Substitutions in a minibinder designed against bacterial NusB

The target was NusB, a bacterial transcription antitermination protein. Its binding site was a largely helical surface with adjoining loops, and the binder was a 79-residue helical miniprotein. All structures and effects on binding described here were computed, and none was measured in a laboratory.

Target sequence: MATTQGVQNRRRSREIALQVLYSLAQGNVSYDQTFDMYVHEAPLVQAYALKLIQGVQAHQDAILAEVGAHTENWGIDRVAVVDRVILSIAVFEMKYGKPPIKTAIAANEAVELAKEFGGAESGSFVNGVLRGVGGAGD

Starting binder sequence: SEEEEKKKLLAALGKDPKVQIEDLIGHLRFLRAKGVKSPAQKKQVKKIKKEVQKLKAENGDKYPEEFKEAAALIEELEQ

Predicted structure:
């Protein structure tokens, strides 16, 4: 069954947000240099990507604390930058989205990003962390 | 409630019209703050305008304050 346009739009938005947030975390580019490259994407794709980027930045400390509480022995500083950004997007959607997204959906989308952009173990790692962040009630 | 769970699912799938128009408003506010200077940015405003018009046509009289704000931002940005 083909993915609906809304799902495709959301997945593209998360890819853009990942690329922008990753580039900013690496300190090599300005915000405008990364985002302006996507000005030709569909309006809803760009709008949601921007919401994710701004939302992660606005809640950065709280998100990293939540992720860190569910990383094992070595804490957030030992998490690969790409995995950390994937987790930040997912936690924003789960905790600060309006309305918030269920853990199962956020984790599935994070795993898809990890398969495309992360390392061999990124998918299982982000899934485990997000299941911990979401707990039993979602 | 069942209705609230349906709204959450629609938002997750990118299909909730209220969330869609709110996302576009956020983008328009960003463009207002950044400034619309280049031909690409001006074209982007026109694409957003078309998407807002499409959503308005699809949703009738729903979300009047959201569509009013979007229209005002677009008018400002096209000046």
């Amino acid at each position: 069954m083909a993915t609906t346009q809304g799902v495709q739009n959301r997945r593209r938005s998360r890819e853009i947000a990942l690329q922008v947030l990753y580039s900013l975390a690496q300190g090599n580019v300005s915000y405008d240099q990364t985002f302006d490259m996507y000005v030709h994407e569909a309006p809803l794709v760009q709008a949601y990507a921007l919401k994710l980027i701004q939302g992660v930045q606005a809640h950065q400390d709280a998100i990293l604390a939540e992720v860190g509480a569910h990383t094992e022995n070595w804490g957030i500083d030992r998490v690969a930058v790409v995995d950390r950004v994937i987790l930040s997007i997912a936690v924003f959607e789960m905790k600060y989205g309006k309305p918030p997204i269920k853990t199962a959906i956020a984790a599935n989308e994070a795993v898809e990003l990890a398969k495309e952009f992360g390392g061999a173990e990124s998918g299982s790692f982000v899934n485990g962390v997000l299941r911990g962040v979401g707990g039993a009630g979602d | 409630s069942e209705e609230e769970e349906k709204k959450k699912l629609l938002a997750a799938l990118g299909k909730d019209p209220k969330v869609q128009i709110e996302d576009l408003i956020g983008h328009l506010r960003f463009l207002r703050a950044k400034g619309v200077k280049s031909p690409a940015q001006k074209k982007q405003v026109k694409k957003i305008k078309k998407e807002v018009q499409k959503l308005k046509a699809e949703n009738g009289d729903k979300y009047p304050e959201e569509f009013k704000e979007a229209a005002a931002l677009i008018e400002e940005l096209e000046q």

In the starting model, binder helix 1 lay against target V7, R10 and the loop around P99. Helix 2 crossed the target surface from F35 to K51, and helix 3 met V39, P43, L44 and Q46. Each mutant was made from the best design at that point, the current lead, and compared with it.

The binder bearing K15R was predicted to perform like the starting design. Neither lysine nor arginine at this loop position held a steady contact with the target. The exchange kept the positive charge and was not adopted.

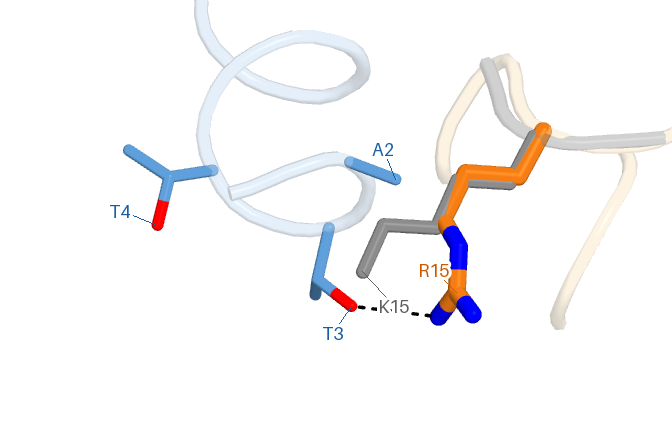
Binder K15R near target A2, T3 and T4, with the old side chain in gray, the new one in orange and target residues in blue. Dashes in these pictures mark polar contacts in a single prediction; the text counts only contacts that most of the models share.

All told, the A11I/F30S/Q44H mutant was predicted to bind far more weakly, and it could not be placed reliably on the target. Binder A11 had touched target P99 and hydrogen-bonded to R10 through its backbone, F30 had rested on target Y31, F35 and L50, and Q44 had hydrogen-bonded to target Q46. Removing the aromatic ring may have been costly, but no substitution was tested alone.

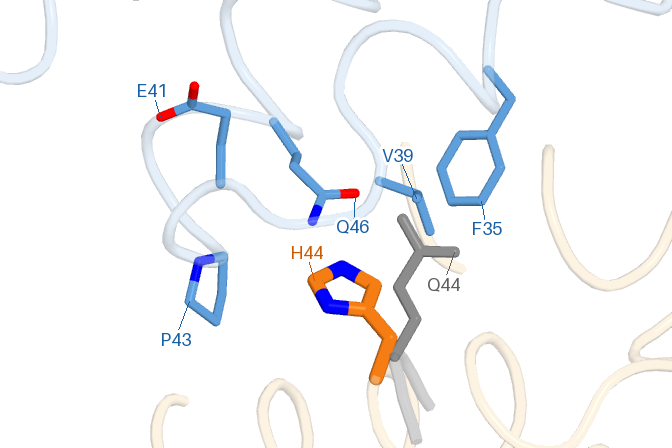
Binder Q44H with target F35, V39, E41, P43 and Q46.

Checked computationally, K8A/D23E/K47D looked like a large upgrade and became the current lead. In helix 2, binder E23 kept the aspartate's salt bridges to target R10 and K51 and now lay against Y48 and K51, plausibly through its longer reach. Binder A8 still met target P99, D47 only grazed target P43, and the salt bridge from binder E5 to target K102 was lost. The gain could not be assigned to one substitution.

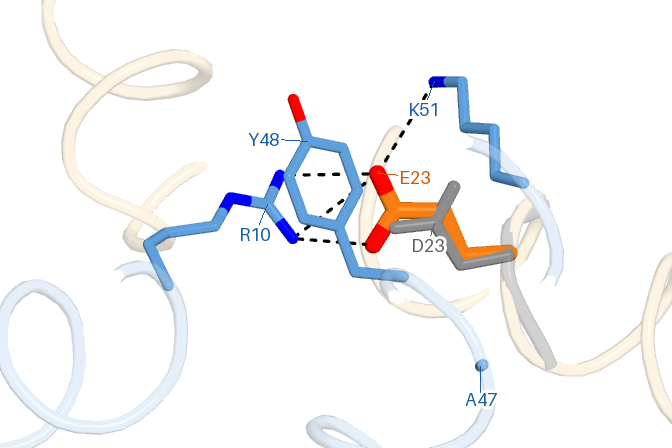
Binder D23E with target R10, A47, Y48 and K51.

With K15L/H27Y/K34H, the binder was expected to bind about as tightly as the current lead, which was retained. Binder L15 touched the target's N terminus, and Y27 added a hydrogen bond to target Q46. However, H34 lacked the lysine's salt bridges to target D32 and D36, and binder L13 lost its backbone hydrogen bond to target V7. Gains and losses may have cancelled.

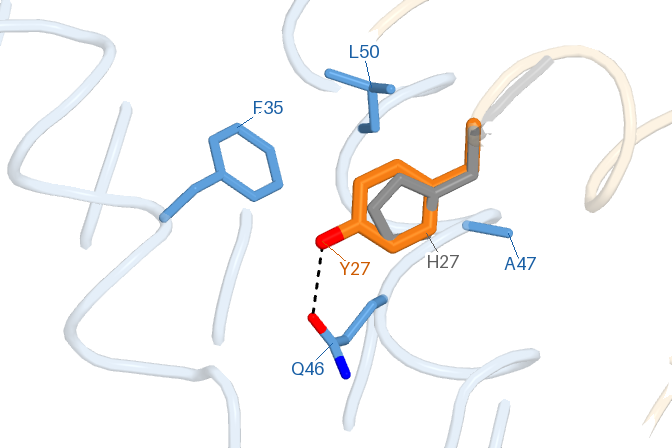
Binder H27Y with target F35, Q46, A47 and L50.

The predicted effect of Q41E was to reduce binding sharply. The helix 3 glutamine had no steady target contact, and the glutamate only brushed target F35, while binder K34 lost its salt bridge to target D32. An added negative charge near the target's acidic D32 and D36 may have been unfavorable, although the contacts hardly explained so large a drop.

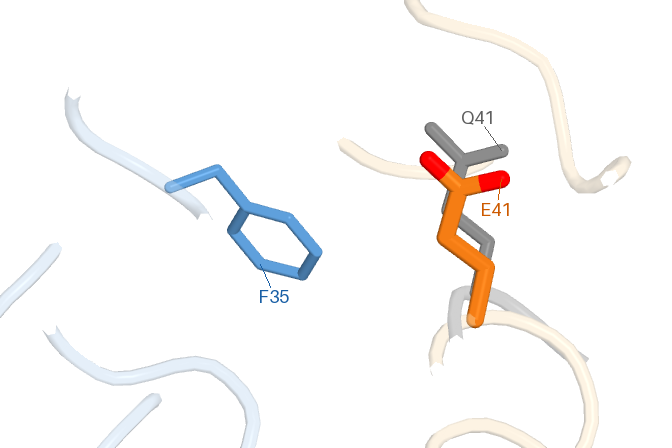
Binder Q41E with target F35.

The binder bearing Q20L outperformed the current lead in the prediction and replaced it. Both side chains at this helix 2 position rested on target L44, and binder F30 gained contact with target F35. Leucine probably offered the nonpolar L44 a better partner than a polar amide did.

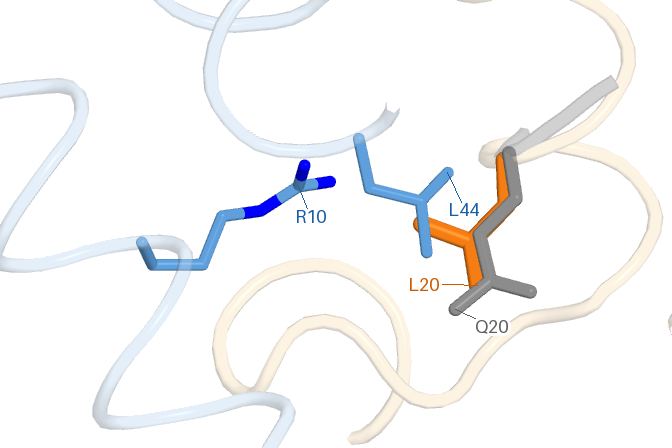
Binder Q20L with target R10 and L44.

Overall, the E5Y/G14W/L20E mutant was modelled as binding more weakly. Binder Y5 lost the glutamate's salt bridge to target K102, which was present in the lead's model, and E20 put a charge against target L44. In the loop, W14 spread over target G6, V7, R10, R14 and I101, but the binder shifted, and its A11 and A12 lost their target contacts. The bulky ring may have displaced helix 1.

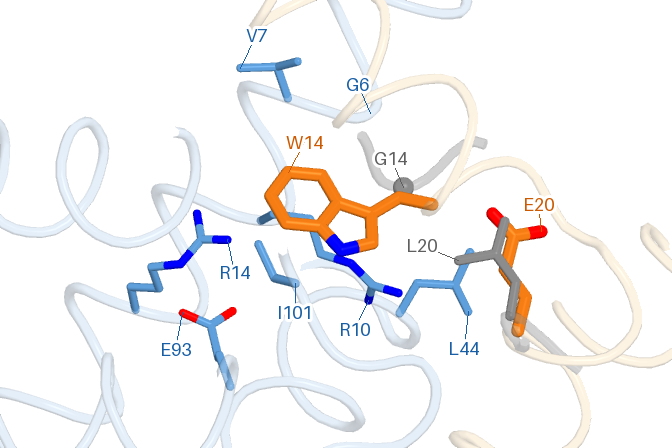
Binder G14W and L20E with target G6, V7, R10, R14, L44, E93 and I101.

On computational evaluation, E23N looked like a downgrade. The asparagine still touched target A47 and hydrogen-bonded to K51, but it lost the salt bridges to R10 and K51 and the contact with Y48. A short, neutral amide appeared to be a poor substitute for a carboxylate between these basic residues.

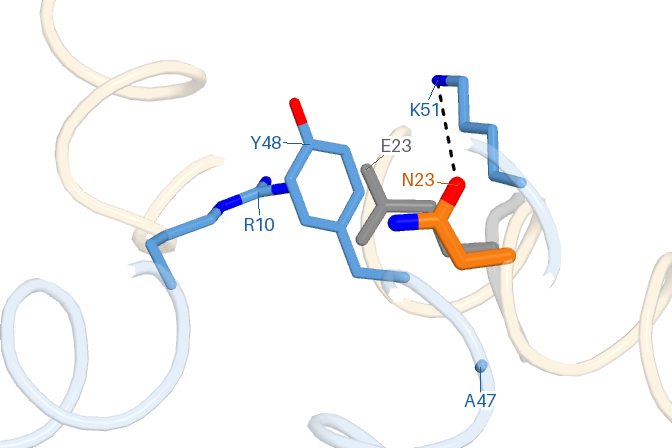
Binder E23N with target R10, A47, Y48 and K51.

As for E23K/L24M/F30Y, predicted binding was far looser, and no dependable binding arrangement emerged. In the current lead's orientation, binder K23 would have faced the like charges of target R10 and K51. Repulsion was a likely contributor, but the nonpolar contacts of binder L24 and F30 were altered at the same time.

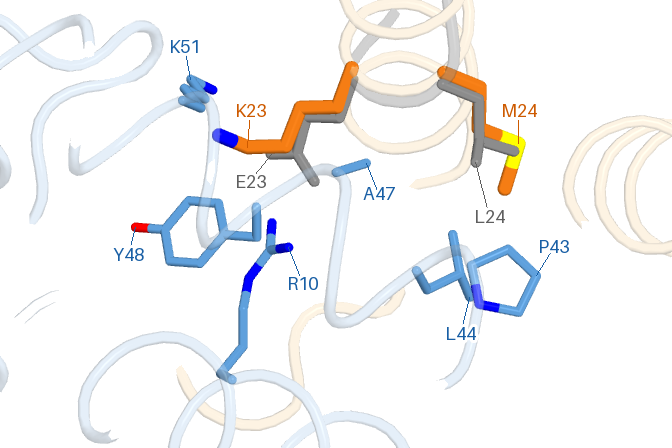
Binder E23K and L24M, laid onto the earlier design's pose, with target R10, P43, L44, A47, Y48 and K51.

What A8R/G26V/F30M did to predicted binding was to reduce it greatly. Binder R8 gained a hydrogen bond to the backbone of target P100, V26 skimmed target L50 and Q54, and M30 met target F35 and L50 as the phenylalanine had. These contacts did not explain the decline. Crowding at position 26 or loss of the rigid ring at 30 remained possible causes.

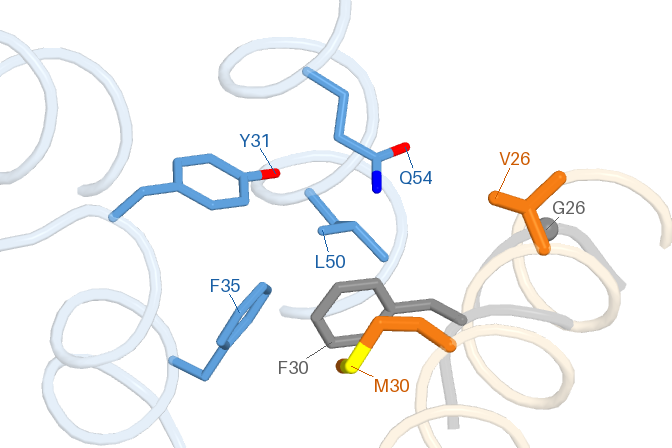
Binder F30M and G26V with target Y31, F35, L50 and Q54.

The binder bearing K15T was predicted to outperform the current lead and took its place. The threonine lightly touched target T3 and G6, whereas the lysine had no steady partner. Elsewhere, binder K43 gained contact with target V39, and F30 left target F35. A compact, uncharged residue may have suited this loop, though such faint contacts offered little explanation.

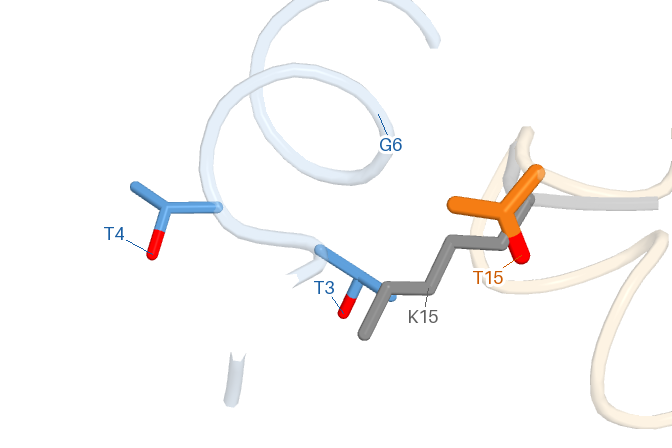
Binder K15T with target T3, T4 and G6.

In sum, the L24F mutant was expected to bind far more weakly. The phenylalanine kept the leucine's contacts with target P43 and L44 and also reached A47. However, binder H27, K43 and E51 lost contact with target F35, V39 and L44, respectively. The ring was probably too large for this central helix 2 position and pushed neighboring surfaces apart.

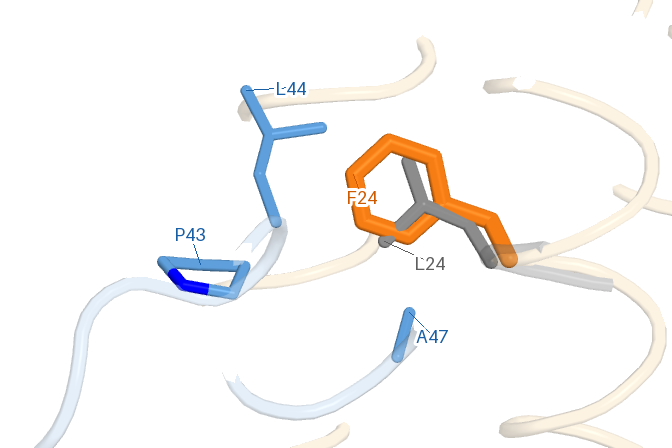
Binder L24F with target P43, L44 and A47.

When modelled, E51R looked like a step down. Both side chains at this helix 3 position lay against target P43 and L44, and binder E5 regained its salt bridge to target K102. The contacts thus left the cost of the charge reversal unexplained.

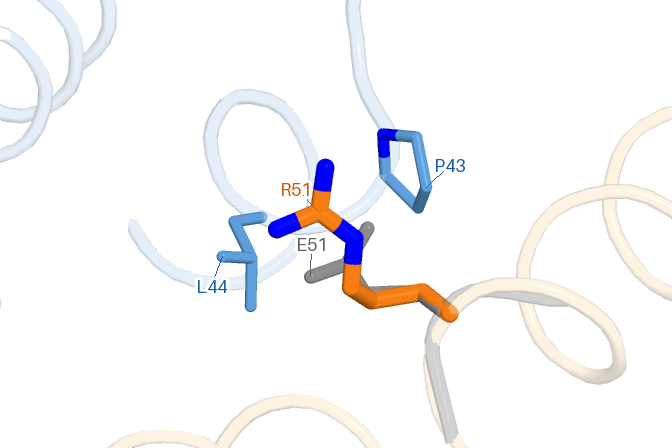
Binder E51R with target P43 and L44.

For T15V/L20Q/E23D, the prediction was looser binding. Binder V15 only grazed the target's N-terminal segment, and Q20 returned a polar group to target L44. Binder D23 kept the salt bridges to target R10 and K51 but no longer reached Y48. The result agreed with the earlier preference for leucine at 20, without separating the substitutions.

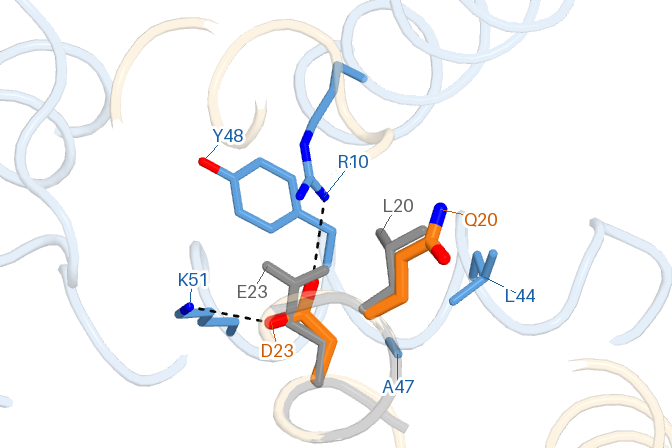
Binder E23D and L20Q with target R10, L44, A47, Y48 and K51.

The computed effect of K43L on binding was essentially nothing, and the current lead was kept. The helix 3 lysine had rested on target V39 and H40, whereas leucine only brushed H40. Those lysine contacts apparently contributed little, or were offset by a renewed salt bridge between binder E5 and target K102.

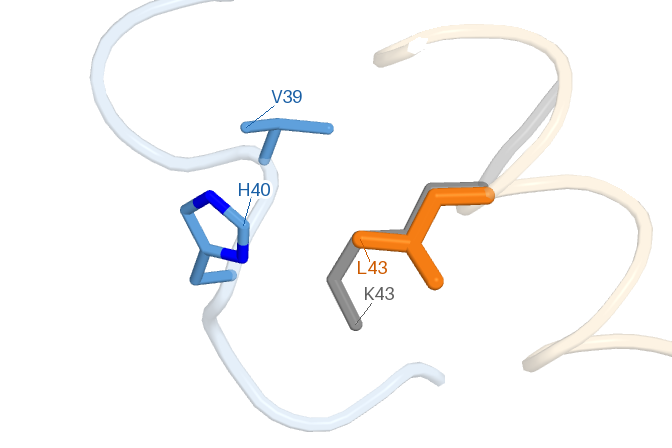
Binder K43L with target V39 and H40.

The binder bearing E23V was predicted to fall far below the current lead. Valine touched only target A47, giving up the salt bridges and the contact with Y48, and binder A11 lost its backbone hydrogen bond to target R10. Unlike asparagine, valine could not offer even a side-chain hydrogen bond to target K51, which may explain its larger penalty.

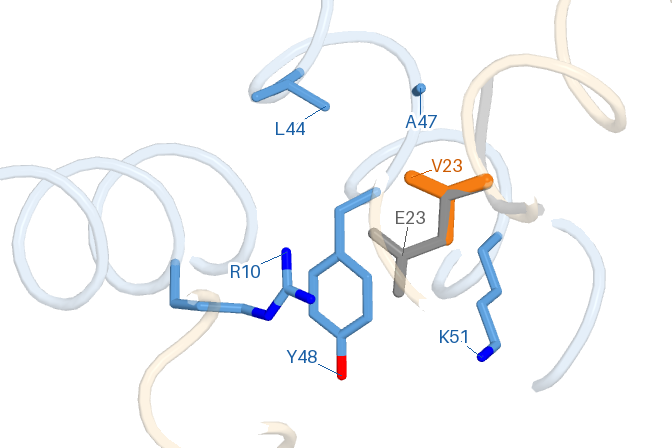
Binder E23V with target R10, L44, A47, Y48 and K51.

On balance, the I48P mutant was predicted to bind more weakly. Proline sat more closely against target P43 than isoleucine had, and helix 2 contacts rearranged: binder F30 and L31 gained target F35, while H27 lost target L50 and F30 lost target Y31. Proline lacks a backbone amide hydrogen and may have distorted helix 3.

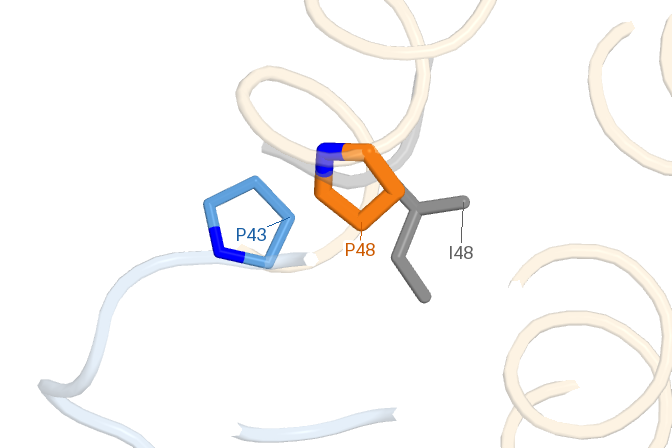
Binder I48P with target P43.

The best design overall carried K8A/K15T/Q20L/D23E/K47D. It was predicted to bind far better than the starting design, and its interface was modelled with confidence.

Final binder sequence: SEEEEKKALLAALGTDPKVLIEELIGHLRFLRAKGVKSPAQKKQVKDIKKEVQKLKAENGDKYPEEFKEAAALIEELEQ

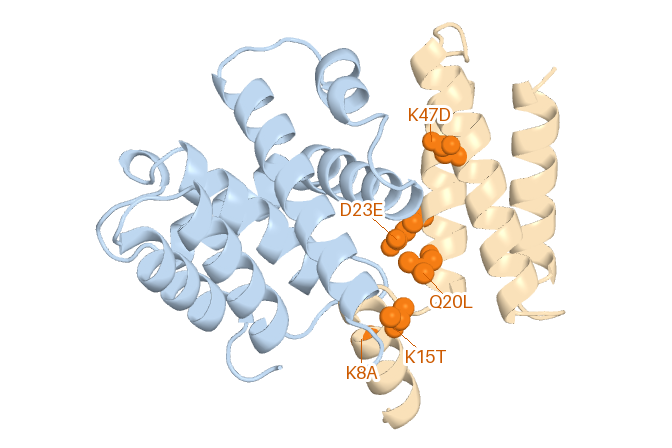
The final complex, with the target in pale blue, the binder in pale orange and side chains that differ from the start as orange spheres.

The predictions favored an interface centered on binder helix 2. Position 23 called for an acid between target R10 and K51, probably glutamate, which also reached Y48. Leucine was preferred at 20 against target L44, and at 24 against P43 and L44. Binder H27 and F30 covered the target surface around L50, and every mutant that replaced F30 fared far worse, though always with other substitutions present. On the flanks, the best model retained binder A11 and L13 for backbone hydrogen bonds to target R10 and V7, K34 beside target D36, and Q44 beside target Q46. Threonine was favored at loop position 15, while 43 tolerated leucine. The predictions argued against neutral or basic residues at 23, phenylalanine at 24, glutamate at 41, proline at 48 and arginine at 51.